# Reshaping a nanobody against cytochrome c

The starting design is a nanobody (VHH) that meets a largely helical surface on its target, a cytochrome c from a Bacteroidia bacterium. Every structure and binding effect here comes from computation, not measurement.

Target sequence: MKKQSKLQYPIVLALSCILASSAFTDPQIPWVAPEAVNKVENALPHSAEVVSLGKKLYESTCWTCHGLDGKGDGPAAATLQVKPADHTSLKIQSESDGAIFWKISTGRGDMQAYNKLFTVRERWALVHYIRSLSSKR

Starting nanobody: QVQLVESGGGLVQAGGSLRLSCAASRSDLRLFVMGWYRQAPGKQRELVADIISSGSTDYADSVKGRFTIARDNAKNTAYLQMNSLKPEDTAVYYCSALDTSDGLDLLWGQGTQVTVSS

Modelled complex:
């Protein structure tokens, strides 16, 4: 249902089942990485050591928003303007490695950029760990 | 500071040809992807063609067979040969490059107008 707003109602206001600004209607602008990053493959080989590094970094830095299981339900999530991604979800898991790396590197809004805090290798290790979170869906 | 230097746009009659060039201001960058997007008035920007450093290419369906992209990796330069131009190709053409030296930094040129008159 569209939320139309006031034009007709100086005139009329019918509306609104609305329910108006309930939490289920909060708009989120999709975060879409540039298409070119989808051509980049993660050059850091998968290994238990790399996944463990990614886990360590995730649990030290990312979990407060994304949660220890990566579901976007960390203790700070309710305070954010944009809901943290659920890293276990098919939506996130269908994104390319390059897109995930780009988002970690560049940030948006409440998700800070990590290109200055983490090395290239560490950011790729985070991508490896995020892939492992698909098992927790 | 990296800039993409574009050249080659202009006005041409339908059926004609143009060649666009795009060079990075620094040759020491790792530009994994180079290519062009275009935007006509009132339309969304769309990919025209790109080429990765290994030489693999991708083309929009609307330009396949008419446009050819190439690159010179040593010069960090890409070229778009546009043949059999149609009025529908009229747009601002933006060079793009993906710098992979540290992160994945998408670079844009300032755009060049291509106008195809009927």
């Amino acid at each position: 249902m569209k939320k139309q707003s006031k034009l007709q109602y100086p005139i009329v206001l019918a509306l609104s089942c609305i329910l108006a600004s309930s939490a289920f209607t909060d708009p989120q602008i999709p975060w879409v990485a540039p298409e070119a990053v989808n051509k980049v493959e993660n050059a850091l080989p998968h290994s238990a050591e790399v996944v463990s590094l990614g886990k360590k970094l995730y649990e030290s830095t990312c979990w407060t928003c994304h949660g220890l299981d990566g579901k976007g339900d960390g203790p700070a999530a309710a305070t954010l303007q944009v809901k943290p991604a659920d890293h276990t979800s098919l939506k996130i898991q269908s994104e390319s490695d390059g897109a995930i790396f780009w988002k970690i590197s560049t940030g948006r809004g409440d998700m800070q950029a990590y290109n200055k805090l983490f090395t290239v290798r560490e950011r790729w290790a985070l991508v490896h760990y995020i892939r492992s979170l698909s098992s927790k869906r | 500071q990296v800039q993409l230097v574009e050249s080659g746009g202009g006005l041409v009659q339908a059926g004609g040809s143009l060649r666009l060039s795009c060079a990075a201001s620094r040759s020491d960058l790792r530009l994994f992807v180079m290519g062009w997007y275009r935007q006509a008035p009132g339309k969304q920007r769309e990919l025209v063609a790109d080429i990765i450093s290994s030489g693999s290419t991708d083309y929009a369906d609307s330009v396949k067979g008419r446009f050819t992209i190439a690159r010179d990796n040593a010069k960090n330069t890409a070229y778009l040969q546009m043949n059999s131009l149609k009025p529908e190709d009229t747009a601002v053409y933006y060079c793009s490059a993906l710098d992979t030296s540290d992160g994945l930094d998408l670079l844009w040129g300032q755009g060049t107008q291509v106008t195809v008159s009927s």

Numbering runs sequentially along each chain, without an antibody scheme. In the nanobody's CDR1, F32 and V33 lie against target K39, and F32 also reaches target V40. In CDR2, D50 and D58 form salt bridges with that lysine. In CDR3, L98 covers target A36 and V37, D102 pairs with target R123, and L106 rests on target P34. The binder's L104 sits among target V37, V40, G98, F101 and W102.

Each step makes changes to the best design so far, the incumbent. Residues belong to the binder unless marked as the target's.

## 1. F32Y/D102N/L106R

Is F32Y/D102N/L106R predicted to compromise recognition of the target? Yes, severely, and no reliable pose emerges. Asparagine lacks the charge that pairs D102 with target R123, arginine brings charge to a nonpolar contact with target P34, and tyrosine adds a hydroxyl near target V40. Any of these could hurt. The starting design remains the incumbent.

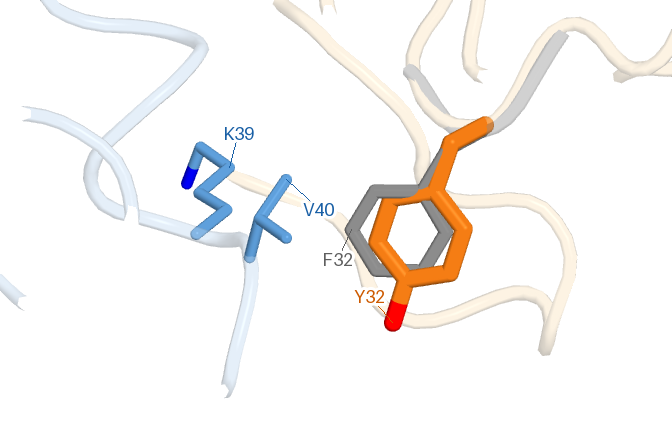
F32Y near target K39 and V40, overlaid on the earlier pose, with the old side chain gray, the new one orange and target residues blue. Only one of the repeated predictions is pictured each time, with dashes for its possible hydrogen bonds; the text counts only contacts that most of the models share.

## 2. D50Y/L98S/L104G

Is D50Y/L98S/L104G likely to make the binder stickier? No, likely far less sticky, with no dependable placement. The changes remove a salt bridge to target K39 and both leucines around target V37. Serine and glycine offer little nonpolar surface in return, a plausible reason for the loss. The incumbent stays.

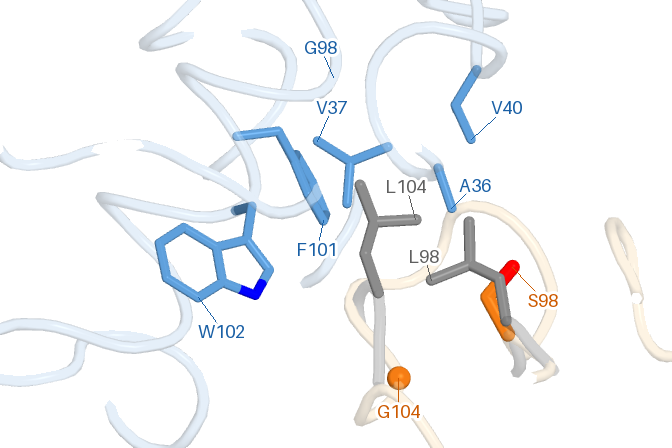
L104G and L98S, overlaid on the earlier pose, with target A36, V37, V40, G98, F101 and W102.

## 3. G103P/L104T

Does G103P/L104T compromise predicted binding relative to the incumbent? No, it's an improvement, and both changes carry forward. Where G103 only grazes the target, proline nestles against target V40 and F101 and may stiffen CDR3. Threonine gives up the leucine's hydrophobic contacts, but meets target S105 and makes a backbone hydrogen bond to target W102.

Elsewhere, I52 reaches target K39 and D102 reaches target V120, while F32 and L106 lose their close contacts. The interface rearranges, and neither change can take sole credit.

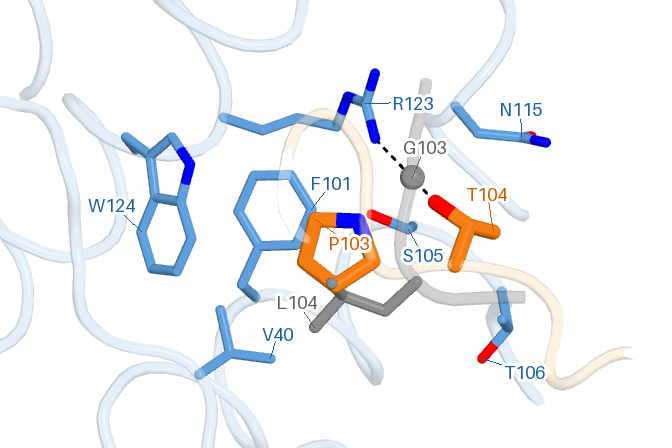
L104T and G103P with target V40, F101, S105, T106, N115, R123 and W124.

## 4. I52D/T100F

Is I52D/T100F expected to compromise recognition? Yes, badly: the binder finds no convincing position. In the incumbent, I52 leans on target K39 and T100 on target V40. Aspartate trades nonpolar surface for charge, while phenylalanine may be too bulky for the threonine's place. Neither is kept.

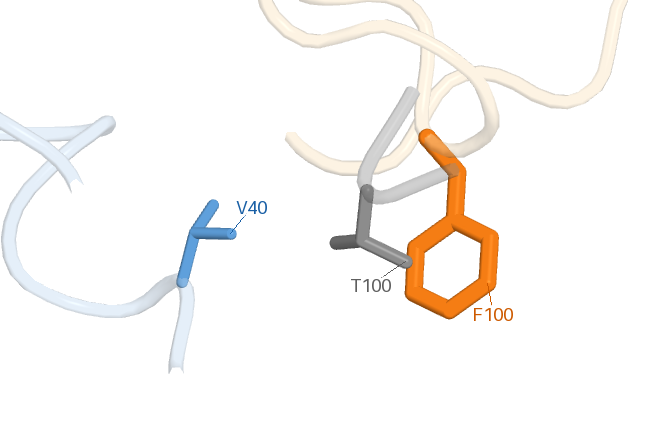
T100F beside target V40.

## 5. L98V/P103M/T104F

Should L98V/P103M/T104F make the binder stickier? No, likely much less sticky, and its pose is unresolved. Valine shortens the reach toward target A36 and V37, methionine removes the proline's constraint, and phenylalanine puts a large ring beside target S105. Hydrophobic character alone seems insufficient for this CDR3 patch. The incumbent holds.

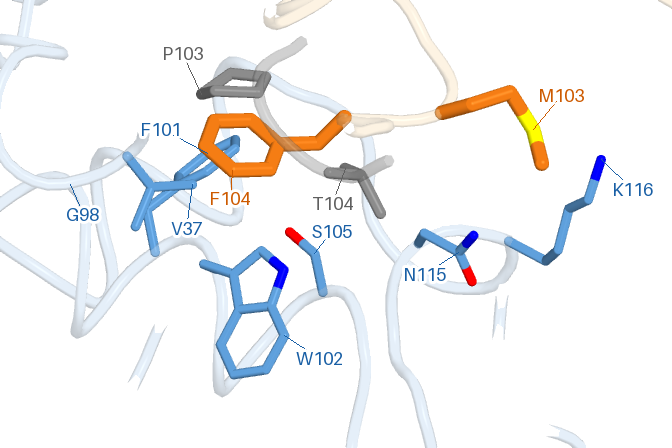
T104F and P103M with target V37, G98, F101, W102, S105, N115 and K116.

## 6. I52Y/S101L

Does I52Y/S101L compromise modelled binding relative to the incumbent? Yes, it does, so both changes are dropped. Y52 still touches target K39. L101 makes a backbone hydrogen bond to target W124, where serine only brushes target V120. D102 gains contact with target F101, and T104 a hydrogen bond to target S105. However, D50 loses its salt bridge to target K39, which may outweigh these gains.

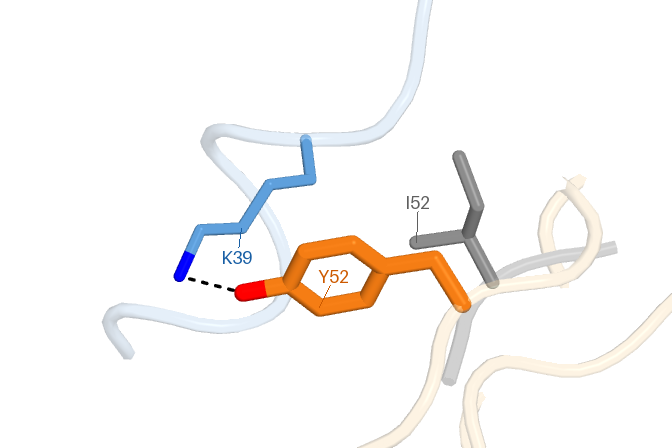
I52Y beside target K39.

## 7. L98H/S101F/L106W

Is L98H/S101F/L106W predicted to compromise recognition? Yes, heavily, leaving no trustworthy pose. Histidine puts a polar ring at the nonpolar contact with target A36 and V37, while large aromatics replace two residues that hardly engage the target. The histidine is a reasonable suspect, though it is not tested alone. The incumbent is unchanged.

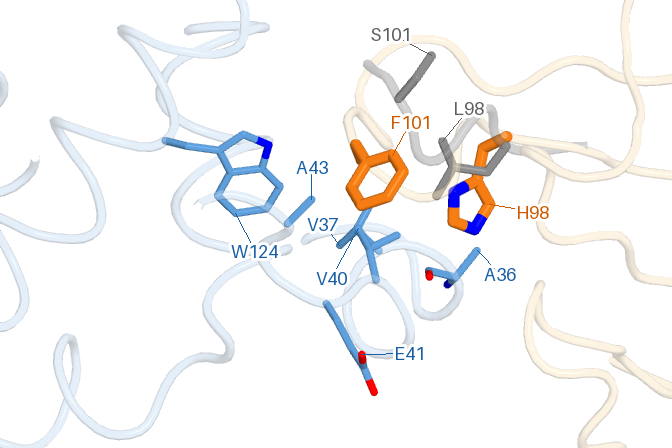
S101F and L98H, overlaid on the earlier pose, with target A36, V37, V40, E41, A43 and W124.

## 8. L98Y/P103D/L106F

Is L98Y/P103D/L106F likely to make the binder stickier? No, likely far less sticky, with no settled docking. Tyrosine may crowd target A36 and V37, and aspartate places a charge where proline meets hydrophobic target V40 and F101. Any effect of phenylalanine near target P34 is hidden by its companions. None carries forward.

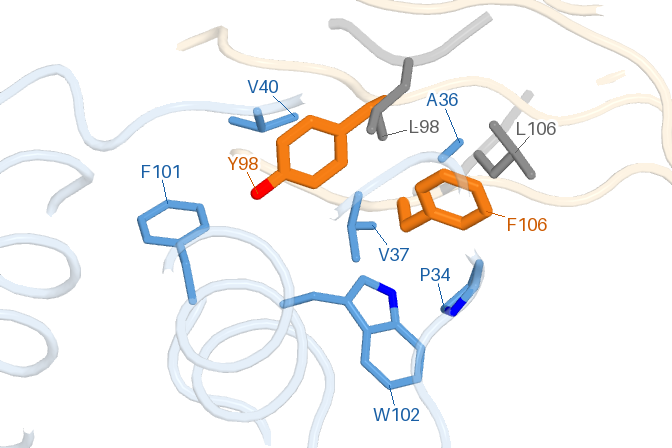
L98Y and L106F with target P34, A36, V37, V40, F101 and W102.

## 9. D50P/L106Q

Does D50P/L106Q compromise predicted binding against the incumbent? Yes, greatly, and the placement becomes uncertain. L106 only skims target P34 and A36, so glutamine has little contact to spoil. Proline seems the likelier cause, since it cannot pair with target K39 and may distort the strand at the base of CDR2. The incumbent stays.

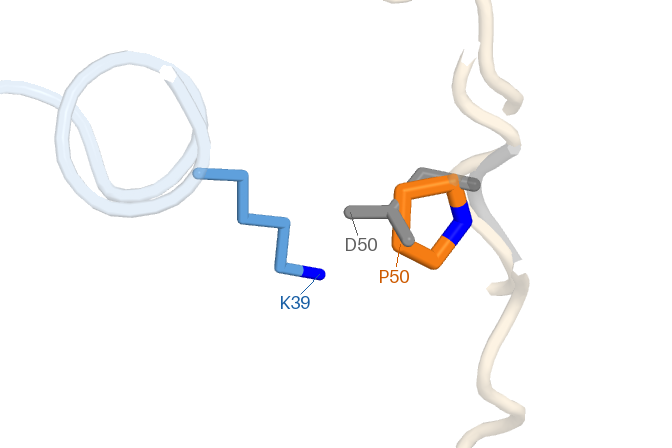
D50P near target K39, overlaid on the earlier pose.

## 10. I52D/D102E

Is I52D/D102E expected to compromise recognition? Yes, recognition suffers, and the pair is discarded. D52 touches target K39 without forming a salt bridge. The longer E102 keeps the bridge to target R123 but loses contact with target V120, while L106 regains target P34. Because a pose survives with I52D here, T100F becomes the stronger suspect in step 4.

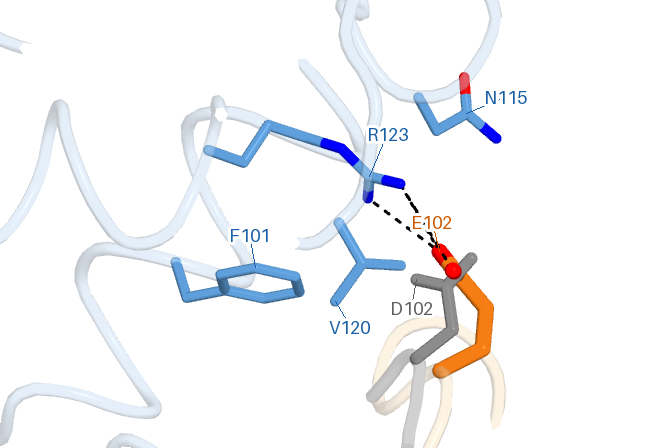
D102E with target F101, N115, V120 and R123.

## 11. V33L/L98V/D102E

Should V33L/L98V/D102E make the binder stickier? No, likely much less sticky, with no credible pose. D102E can still pair with target R123 in step 10, so suspicion falls on the other changes. Leucine enlarges a CDR1 residue that just brushes target A36 and V40, and valine again shortens position 98 over target V37. The incumbent holds.

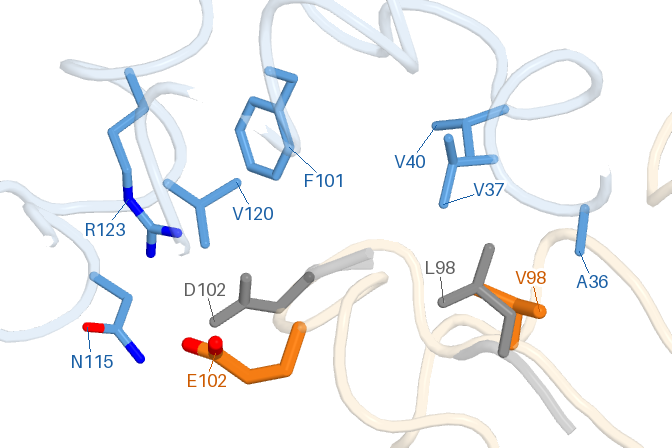
D102E and L98V with target A36, V37, V40, F101, N115, V120 and R123.

## 12. V33I/D58Y/S101Y

Does V33I/D58Y/S101Y compromise modelled binding relative to the incumbent? No, it improves it, and this becomes the new incumbent. I33 reaches target K39. Y101 spreads over target A43 and V120, far beyond the serine's slight touch, and makes a backbone hydrogen bond to target W124. T104 adds a hydrogen bond to target S105. Y58 forfeits the salt bridge to target K39, a loss that the added contacts apparently outweigh.

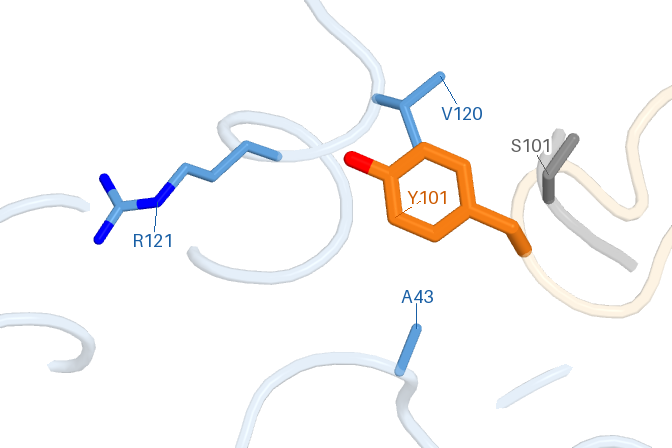
S101Y with target A43, V120 and R121.

## 13. Y58E/Y101W/L106F

Is Y58E/Y101W/L106F predicted to compromise recognition? No, recognition improves, and all three changes carry forward. E58 restores a salt bridge to target K39. The broader ring of W101 keeps the tyrosine's contacts and also lies against target R121 and W124. F106 settles onto target P34 and A36, which leucine only skims, suggesting that its companions are to blame in step 8. Each change plausibly helps, but none is isolated.

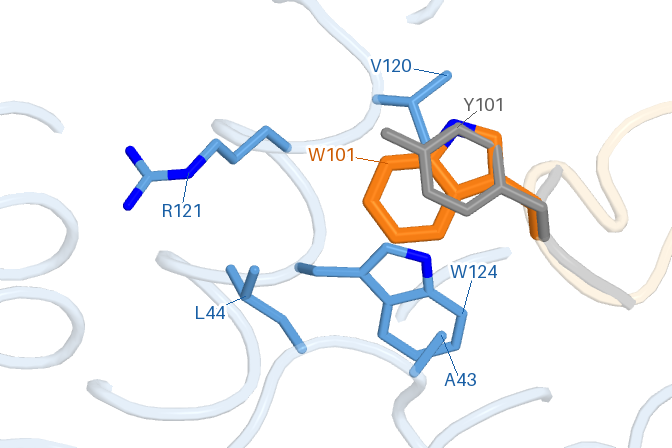
Y101W with target A43, L44, V120, R121 and W124.

## 14. D50N/T100D/P103L

Is D50N/T100D/P103L likely to make the binder stickier? No, likely far less sticky, and no clear pose remains. Asparagine neutralizes a partner of target K39, and aspartate puts charge against target V40. Leucine replaces the compact proline that fits among target V40, F101 and W124. Each could contribute, and the incumbent stays.

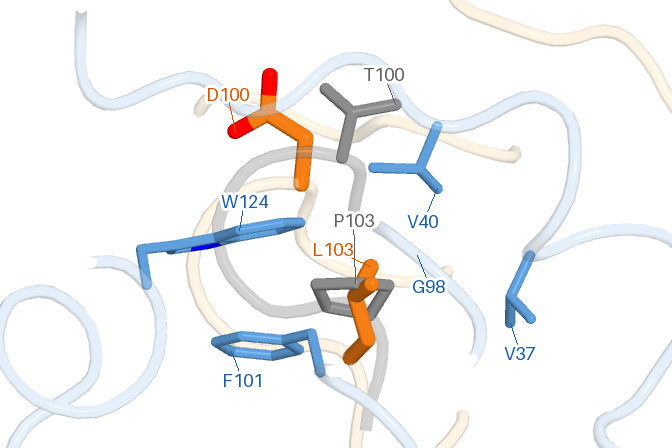
P103L and T100D with target V37, V40, G98, F101 and W124.

## 15. D50G/P103K

Does D50G/P103K compromise predicted binding relative to the incumbent? Yes, sharply, with no dependable binding geometry. Glycine removes the carboxylate facing target K39, and lysine brings a long, charged chain to the proline's hydrophobic niche. Both may also loosen the backbone. Neither is retained.

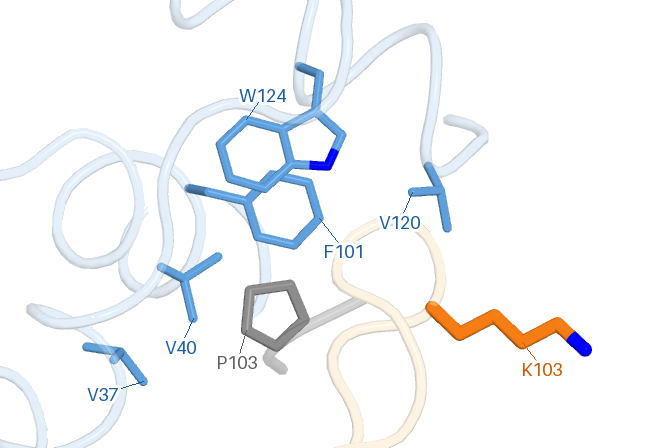
P103K, overlaid on the earlier pose, with target V37, V40, F101, V120 and W124.

## 16. D50S/E58Y/F106S

Is D50S/E58Y/F106S expected to compromise recognition? Yes, severely, and the binder cannot be placed reliably. Both acidic partners of target K39 disappear, along with the ring covering target P34 and A36. Tyrosine at 58 is tolerated in step 12, where D50 remains, so the serines look more damaging. The incumbent stands.

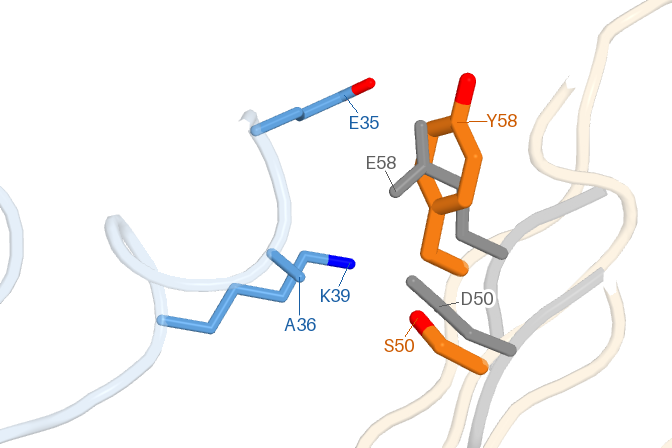
E58Y and D50S with target E35, A36 and K39.

## The resulting design

The best design comes from step 13 and differs from the start by V33I/D58E/S101W/G103P/L104T/L106F. It is predicted to bind far better than the starting nanobody, with a confidently modelled interface.

Final sequence: QVQLVESGGGLVQAGGSLRLSCAASRSDLRLFIMGWYRQAPGKQRELVADIISSGSTEYADSVKGRFTIARDNAKNTAYLQMNSLKPEDTAVYYCSALDTWDPTDFLWGQGTQVTVSS

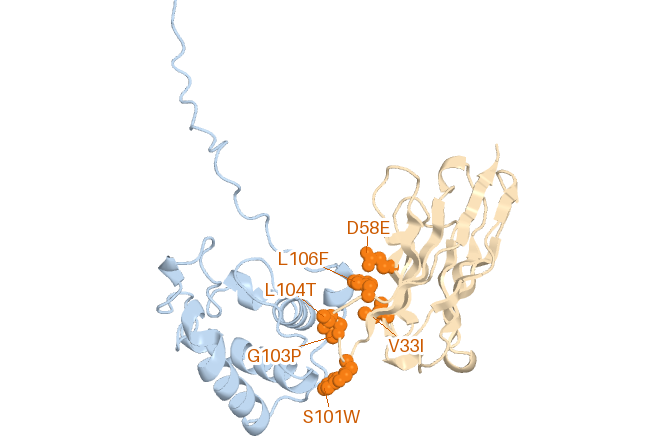
The whole final complex, with the target pale blue, the binder pale orange and side chains that differ from the start as orange spheres.

## What this target wants

The predictions favor surrounding target K39 with acids at binder positions 50 and 58 and isoleucines at 33 and 52. D50 appears the more important acid, as every variant replacing it loses its pose, while position 58 tolerates tyrosine.

In CDR3, they favor closely fitted side chains: L98 on target A36 and V37, T100 on target V40, and P103 among target V40, F101 and W124. T104 supplies hydrogen bonds to target W102, S105 and R123, and D102 pairs with target R123. Aromatic bulk suits position 101, where tryptophan spans target A43, V120, R121 and W124, and position 106, over target P34 and A36.

The predictions argue against removing the charge at 50, replacing L98, putting bulk or charge at 100 or 103, and using glycine or a large ring at 104. Because every step combines changes, these single-position preferences remain inferences.